# Designing a minibinder against a DUF488 domain-containing protein

A loop phenylalanine stands out at the binding site of the target, a DUF488 domain-containing protein from the Bacillus cereus group. A 92-residue helical minibinder gathers around its ring. All structures and binding outcomes here are predicted, and none is measured.

Target sequence: MNGTLYCVCISRIKDLPDIDLKFFAVRVKKFLPDGWEYIDSLAPSKRLFSDTQNFKKEGSWNEESFQKFYKPRFRDEITNNHQAKADLKRMVLELRSGKDVAFACYCGNHQICHRGIIGEIFENVGFQVIYI

Starting binder: NREEARRRFRRVFRRHFRPLFEHSELRGIADFLADVAFEQYLRATGGGGLDPAAIARYLREQRRDALEFIRYDAGDQVSDELLEELERAIFQ

Structure prediction before any mutation:
């Protein structure tokens, strides 16, 4: 039986069960909590983040711009990133061994952030994903 | 003990980063940063001084990194106006 992927908001990591493999997918490493592994390969690039902020300034950041702009760009970034593919493979192997995995970022709404995109990737290949 | 140490550290942290605690949308960030900063402080000092002045000196050194974290990793929860407000308040 496969483990469960927990896609968690960083403010909710205290609500997680006991999990061995815990990835912190952020740009700024400085505040990495104990027991978490820093994974910048699965966080959006500074350029993608900056472009997203421009949408917000113009009042055009919404589900449509997320689906049409952000999601394809983020998928392209991880597909073209050797380390991102290696980190995804680690998650798959852990889940297939029956162990849970945690994947955290800060955004408050997983439906318009990279935490949701990662979760969707794993759902599409048949893993159970819980969003916190 | 560790819980008392945490309470003392967080009291200084809240005072130093007060703007984070004045905005409800930042409470999760504020709590997260306080907890991680406490653990890092203990490691940096070997479990040492809980003197408020020592904690405050440590936190002044963390201000830029904390603001960068808010900007780059939590920026979808924070407007540009709020970021500028935080920068002014924290770096005064």

Target residues are always labelled as such; all others belong to the binder. Initially, L33 and V36 of helix 2 and D65, A66 and F69 of helix 3 surround that phenylalanine, target F31. Each trial alters the working design, the best so far, and is judged against it.

## Trial 1: L20F + R71Y

What follows from placing aromatic rings in a loop and in helix 3?

Result: Predicted affinity increases, and both changes are kept. In helix 3, R71 only grazes target F49, whereas Y71 rests against it. Nearby, F69 gains contact with target F24, and Y72 adds contact with target K46 and a backbone hydrogen bond to target R27. Loop position 20 makes no lasting target contact either way, so aromatic pairing at 71 is the likelier cause, though it is not tested alone.

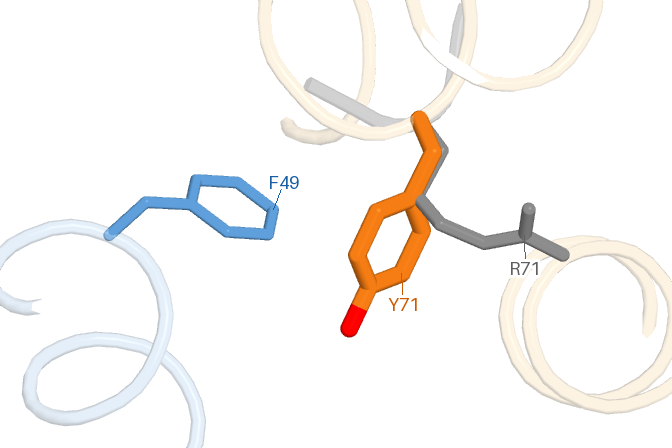
R71Y beside target F49, with the old side chain gray, the new one orange and the target blue. Each close-up shows one of several predicted models, with close polar atoms joined by dashes; the text goes by what most predictions agree on, which may be fewer bonds.

## Trial 2: A37V + F69L

How does a larger residue in helix 2 combine with a smaller one in helix 3?

Result: The pair is predicted to be strongly deleterious and is dropped. No reliable binding arrangement emerges. F69 had nestled among target F24, V26, V28, F31 and Y106, a hydrophobic patch that leucine may fill poorly. Valine could also crowd the spot where A37 skims target F31.

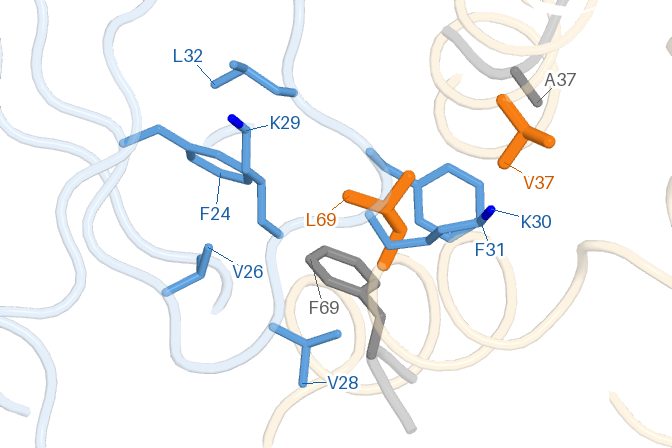
A37V + F69L overlaid on the earlier pose, near target F24, V26, V28 and F31.

## Trial 3: L33M + L50M

Does it matter if two leucines become methionines?

Result: The variant is superior by the score and becomes the working design. In helix 2, L33 contacts target F31, while M33 also reaches target Y106, plausibly because methionine is longer and more flexible. Loop position 50 has no consistent target contact before or after.

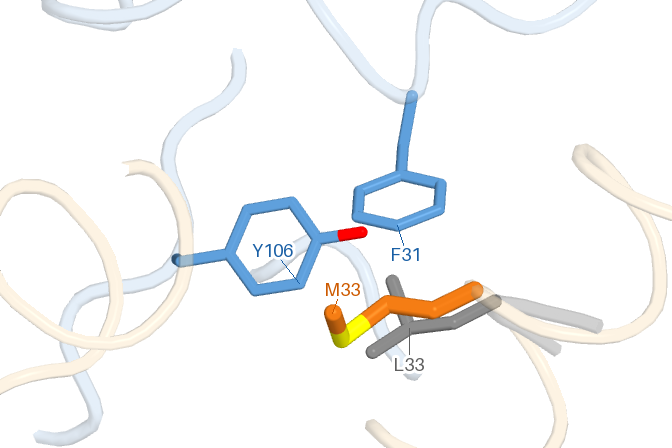
L33M with target F31 and Y106.

## Trial 4: E68R + D73Y

What happens when two acids in helix 3 are replaced?

Result: Predicted affinity decreases sharply, and neither change is kept. The complex can no longer be modelled with confidence. D73 had hydrogen-bonded to the backbone of target R27 and V28 and formed a salt bridge with target R27, roles that a bulky, neutral tyrosine probably cannot fill. E68 only brushed target V28 and K46, but arginine there might repel the lysine.

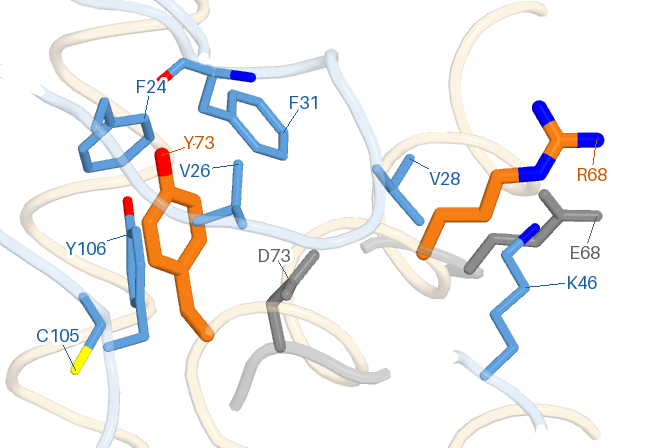
E68R + D73Y overlaid on the earlier pose, near target V26, V28, K46 and Y106.

## Trial 5: I29L + Q62I + D65A

How does the binder fare with a leucine in helix 2 and a less polar helix 3?

Result: The combination is predicted to boost binding greatly and is carried forward. I62 gives up the glutamine's hydrogen bond to target K30 but lies against both target K30 and F31. A65 still touches target K30. L29 keeps the contact with target Y106 and adds a backbone hydrogen bond to it.

Better nonpolar coverage may explain the gain, although no single change can be credited. It comes even as Y72 loses its backbone hydrogen bond to target R27 and its contact with target V28, and D73 loses its salt bridge.

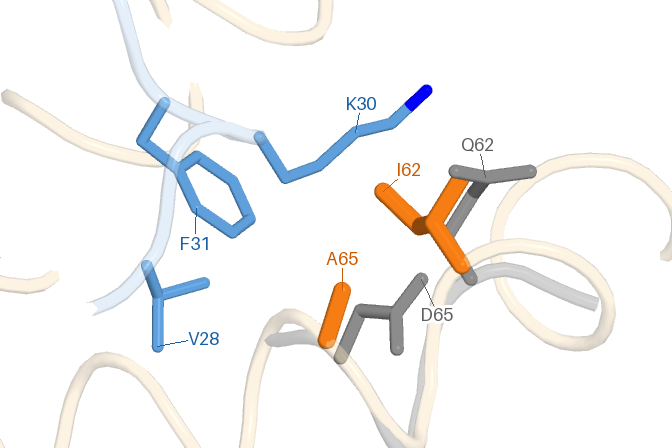
Q62I + D65A with target V28, K30 and F31.

## Trial 6: E39S + R43K

What comes of removing an acid and exchanging a base in helix 2?

Result: The pair is predicted to be neutral, so the working design stands. Serine removes a negative charge close to target D34, and lysine preserves the salt bridge that R43 makes with it. The apparent repulsion from E39 may therefore cost little.

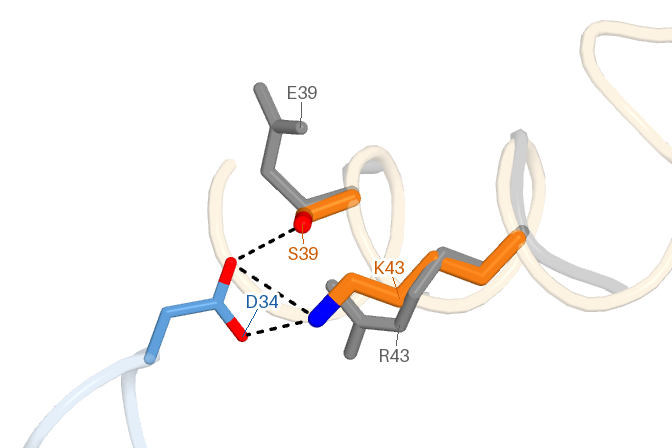
E39S + R43K with target D34.

## Trial 7: G28E + G75P

What if glycines in helices 2 and 3 acquire side chains?

Result: Predicted affinity is essentially unchanged, and the glycines stay. G28 lightly touches target Y106, whereas E28 meets target S11. P75 turns a glancing contact with target F49 into a firmer one, while F69 loses contact with target V26. These shifts may offset one another.

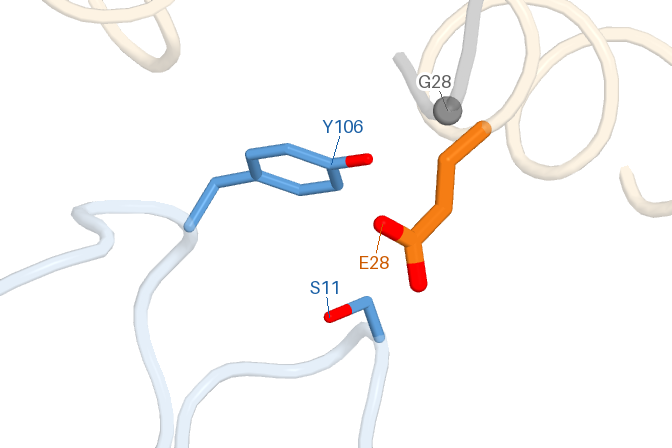
G28E with target S11 and Y106.

## Trial 8: A5D + Q77L + D80F

How do an acid in helix 1 and hydrophobic residues in helices 3 and 4 perform?

Result: The set is computed to be unfavorable and is discarded. L77 still touches target Y106 but lacks the glutamine's hydrogen bond to its backbone. D80 skimmed target K56, while F80 leans on target K57. Position 5 has no lasting target contact in either form. The lost bond is only one candidate, and the contacts do not settle the cause.

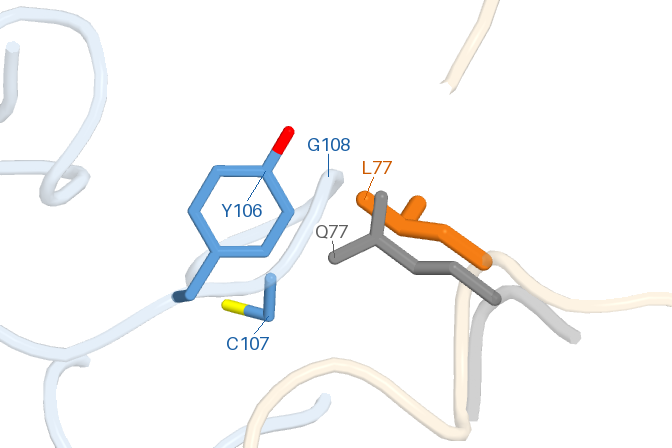
Q77L with target Y106, C107 and G108.

## Trial 9: A37S + Y41R

What is the effect of making helix 2 more polar?

Result: The variant is inferior by the score and is set aside. S37, like alanine, hardly reaches target F31, and neither residue at 41 engages the target. D80 even gains a salt bridge with target K57, so the contacts do not explain the decline.

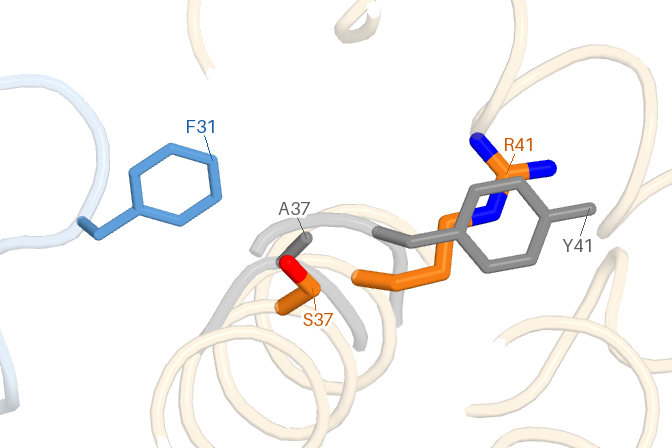
A37S + Y41R with target F31.

## Trial 10: Q40W + F69K

What happens when helix 2 gains an aromatic residue and helix 3 trades one for a charge?

Result: The changes are predicted to diminish binding severely and are rejected. No dependable complex is found. Lysine would put a charge where F69 meets target F24, V26, V28 and F31, probably a costly burial. Tryptophan may also forfeit the hydrogen bond from Q40 to the backbone of target K30.

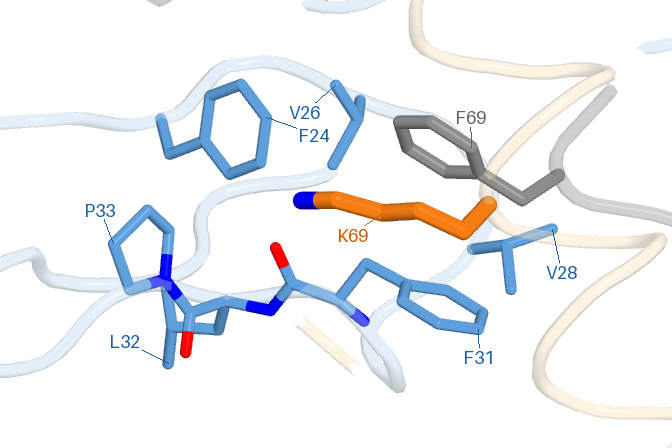
F69K overlaid on the earlier pose, near target F24, V26, V28 and F31.

## Trial 11: V36I + Y72Q

How does an extra carbon in helix 2 pair with a glutamine in helix 3?

Result: Predicted affinity decreases steeply, and the working design is retained. I36 touches target F31 and P33 just as valine does. Y72 had spanned target R27, K46 and F49, but Q72 touches only target V28. Losing the broad ring is the more visible explanation, and a new contact between F69 and target I10 does not compensate.

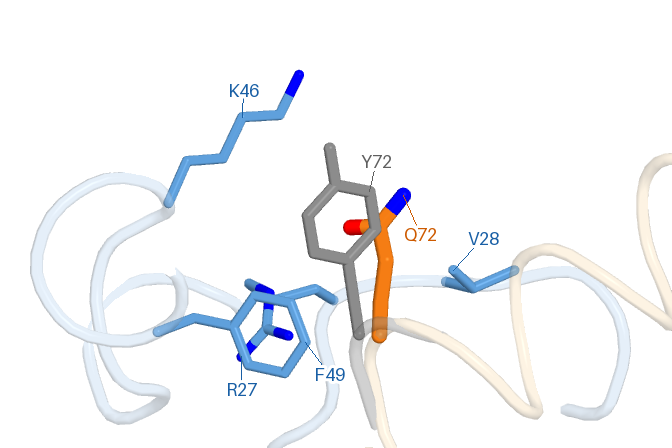
Y72Q with target R27, V28, K46 and F49.

## Trial 12: F32L + R43H + G75M

What do two smaller residues in helix 2 and a larger one in helix 3 bring?

Result: The trio is computed to be highly unfavorable and is not adopted. The binder's placement becomes uncertain. F32 had fitted against target I10, F24, P33 and Y106, which leucine may be too small to span. Histidine probably gives up the salt bridge to target D34, and methionine might crowd target F49.

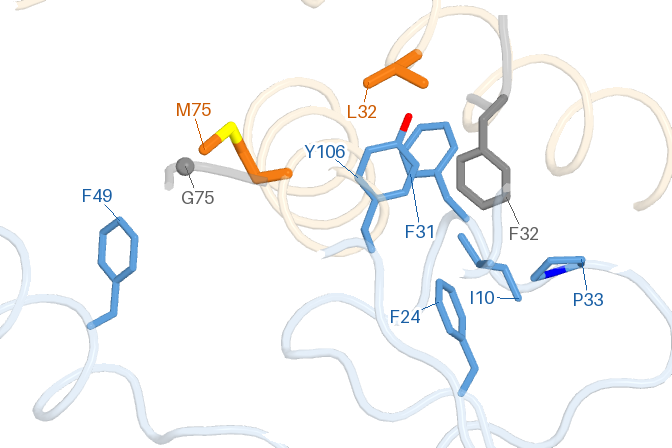
F32L + G75M overlaid on the earlier pose, near target I10, F24, P33, F49 and Y106.

## Trial 13: R43K + Q77L

How do these two previously tried changes behave together?

Result: They are predicted to be neutral and are not kept. K43 maintains the salt bridge with target D34. L77 again stays against target Y106 without the hydrogen bond. That bond thus seems dispensable, which shifts suspicion in trial 8 toward A5D or D80F.

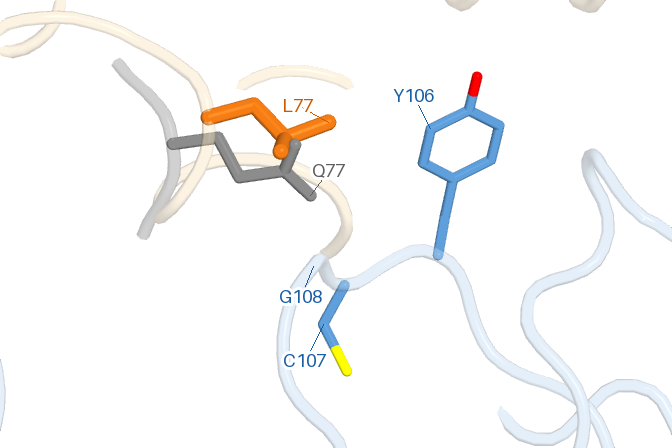
Q77L beside target Y106, C107 and G108.

## Trial 14: L29F + E68I

What follows from a ring in helix 2 and a branched nonpolar residue in helix 3?

Result: The variant is far inferior by the score and is dropped. Modelling yields no trustworthy bound structure. L29 had rested on target Y106 and formed a backbone hydrogen bond to it, an arrangement that phenylalanine may be too bulky to keep. E68 scarcely met target V28, but its replacement could also contribute.

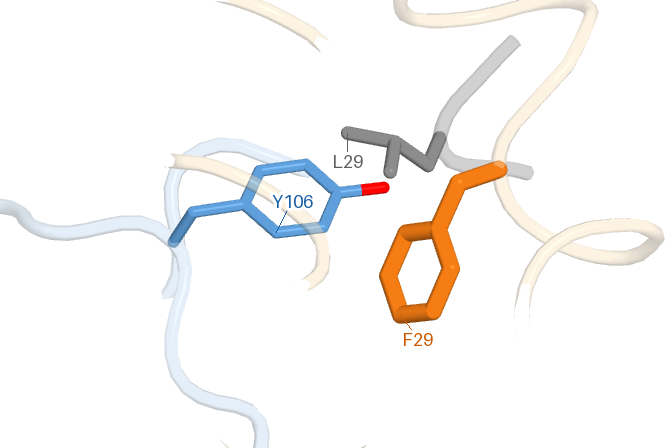
L29F overlaid on the earlier pose, near target Y106.

## Trial 15: Y71V + D76W

What if helix 3 loses one aromatic residue and gains another farther along?

Result: The exchange is predicted to be strongly deleterious and is discarded. V71 still contacts target F49. D76 only skirted target K56 and C107, whereas W76 presses on target P44, F49, T52 and Y70 and makes a backbone hydrogen bond to target K56. Meanwhile, L29 loses its hydrogen bond to target Y106, suggesting that accommodating tryptophan may shift the binder.

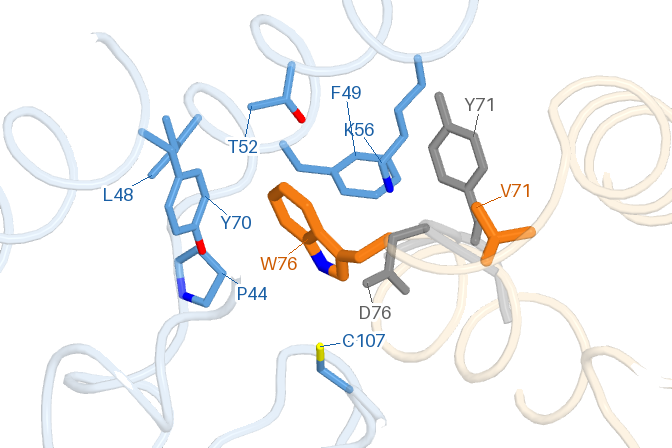
Y71V + D76W with target P44, F49, T52, K56 and Y70.

## Trial 16: R43H + Y72F

How does a histidine in helix 2 combine with removing a hydroxyl from helix 3?

Result: The pair is predicted to diminish binding greatly and is rejected. H43 loses the salt bridge with target D34 and finds no other steady partner. F72 keeps the contacts with target R27, K46 and F49, adding target V28 and a backbone hydrogen bond to target R27. The missing salt bridge is the likelier cause, though the tyrosine hydroxyl may matter too.

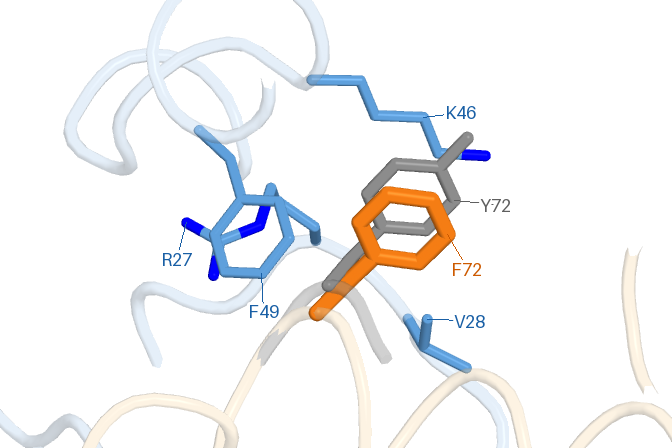
Y72F with target R27, V28, K46 and F49.

## The design with L20F + I29L + L33M + L50M + Q62I + D65A + R71Y

The best design overall carries the changes from trials 1, 3 and 5 and is far superior to the start by the score. Its interface is predicted with confidence.

Final binder: NREEARRRFRRVFRRHFRPFFEHSELRGLADFMADVAFEQYLRATGGGGMDPAAIARYLREIRRAALEFIYYDAGDQVSDELLEELERAIFQ

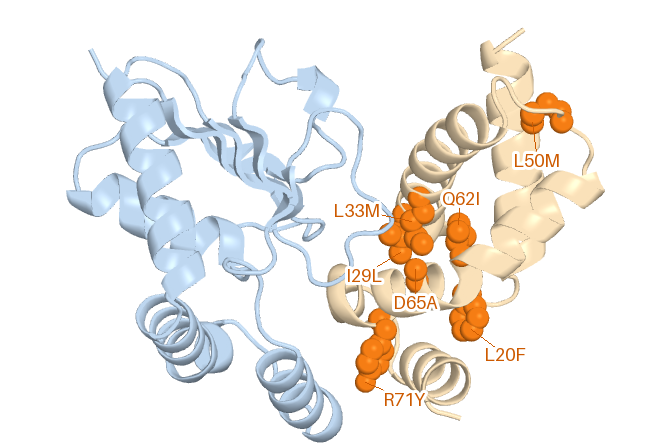
The whole final complex, with the target pale blue, the binder pale orange and side chains that differ from the start as orange spheres.

## What this target wants

The predictions favor a hydrophobic center, with phenylalanines at 32 and 69 against the patch around target F24, and M33, V36, I62 and A66 around target F31. At its edges they favor leucine at 29 beside target Y106, alanine at 65 beside target K30, and tyrosines at 71 and 72 against target F49. The preferred polar anchors are D73 and Q40, which bond to the target backbone, and arginine or lysine at 43, facing target D34.

The predictions argue against removing the rings at 32, 69 or 72, placing bulky aromatics at 29, 40, 73 or 76, and using histidine at 43. Because every trial combines changes, each of these preferences remains an inference.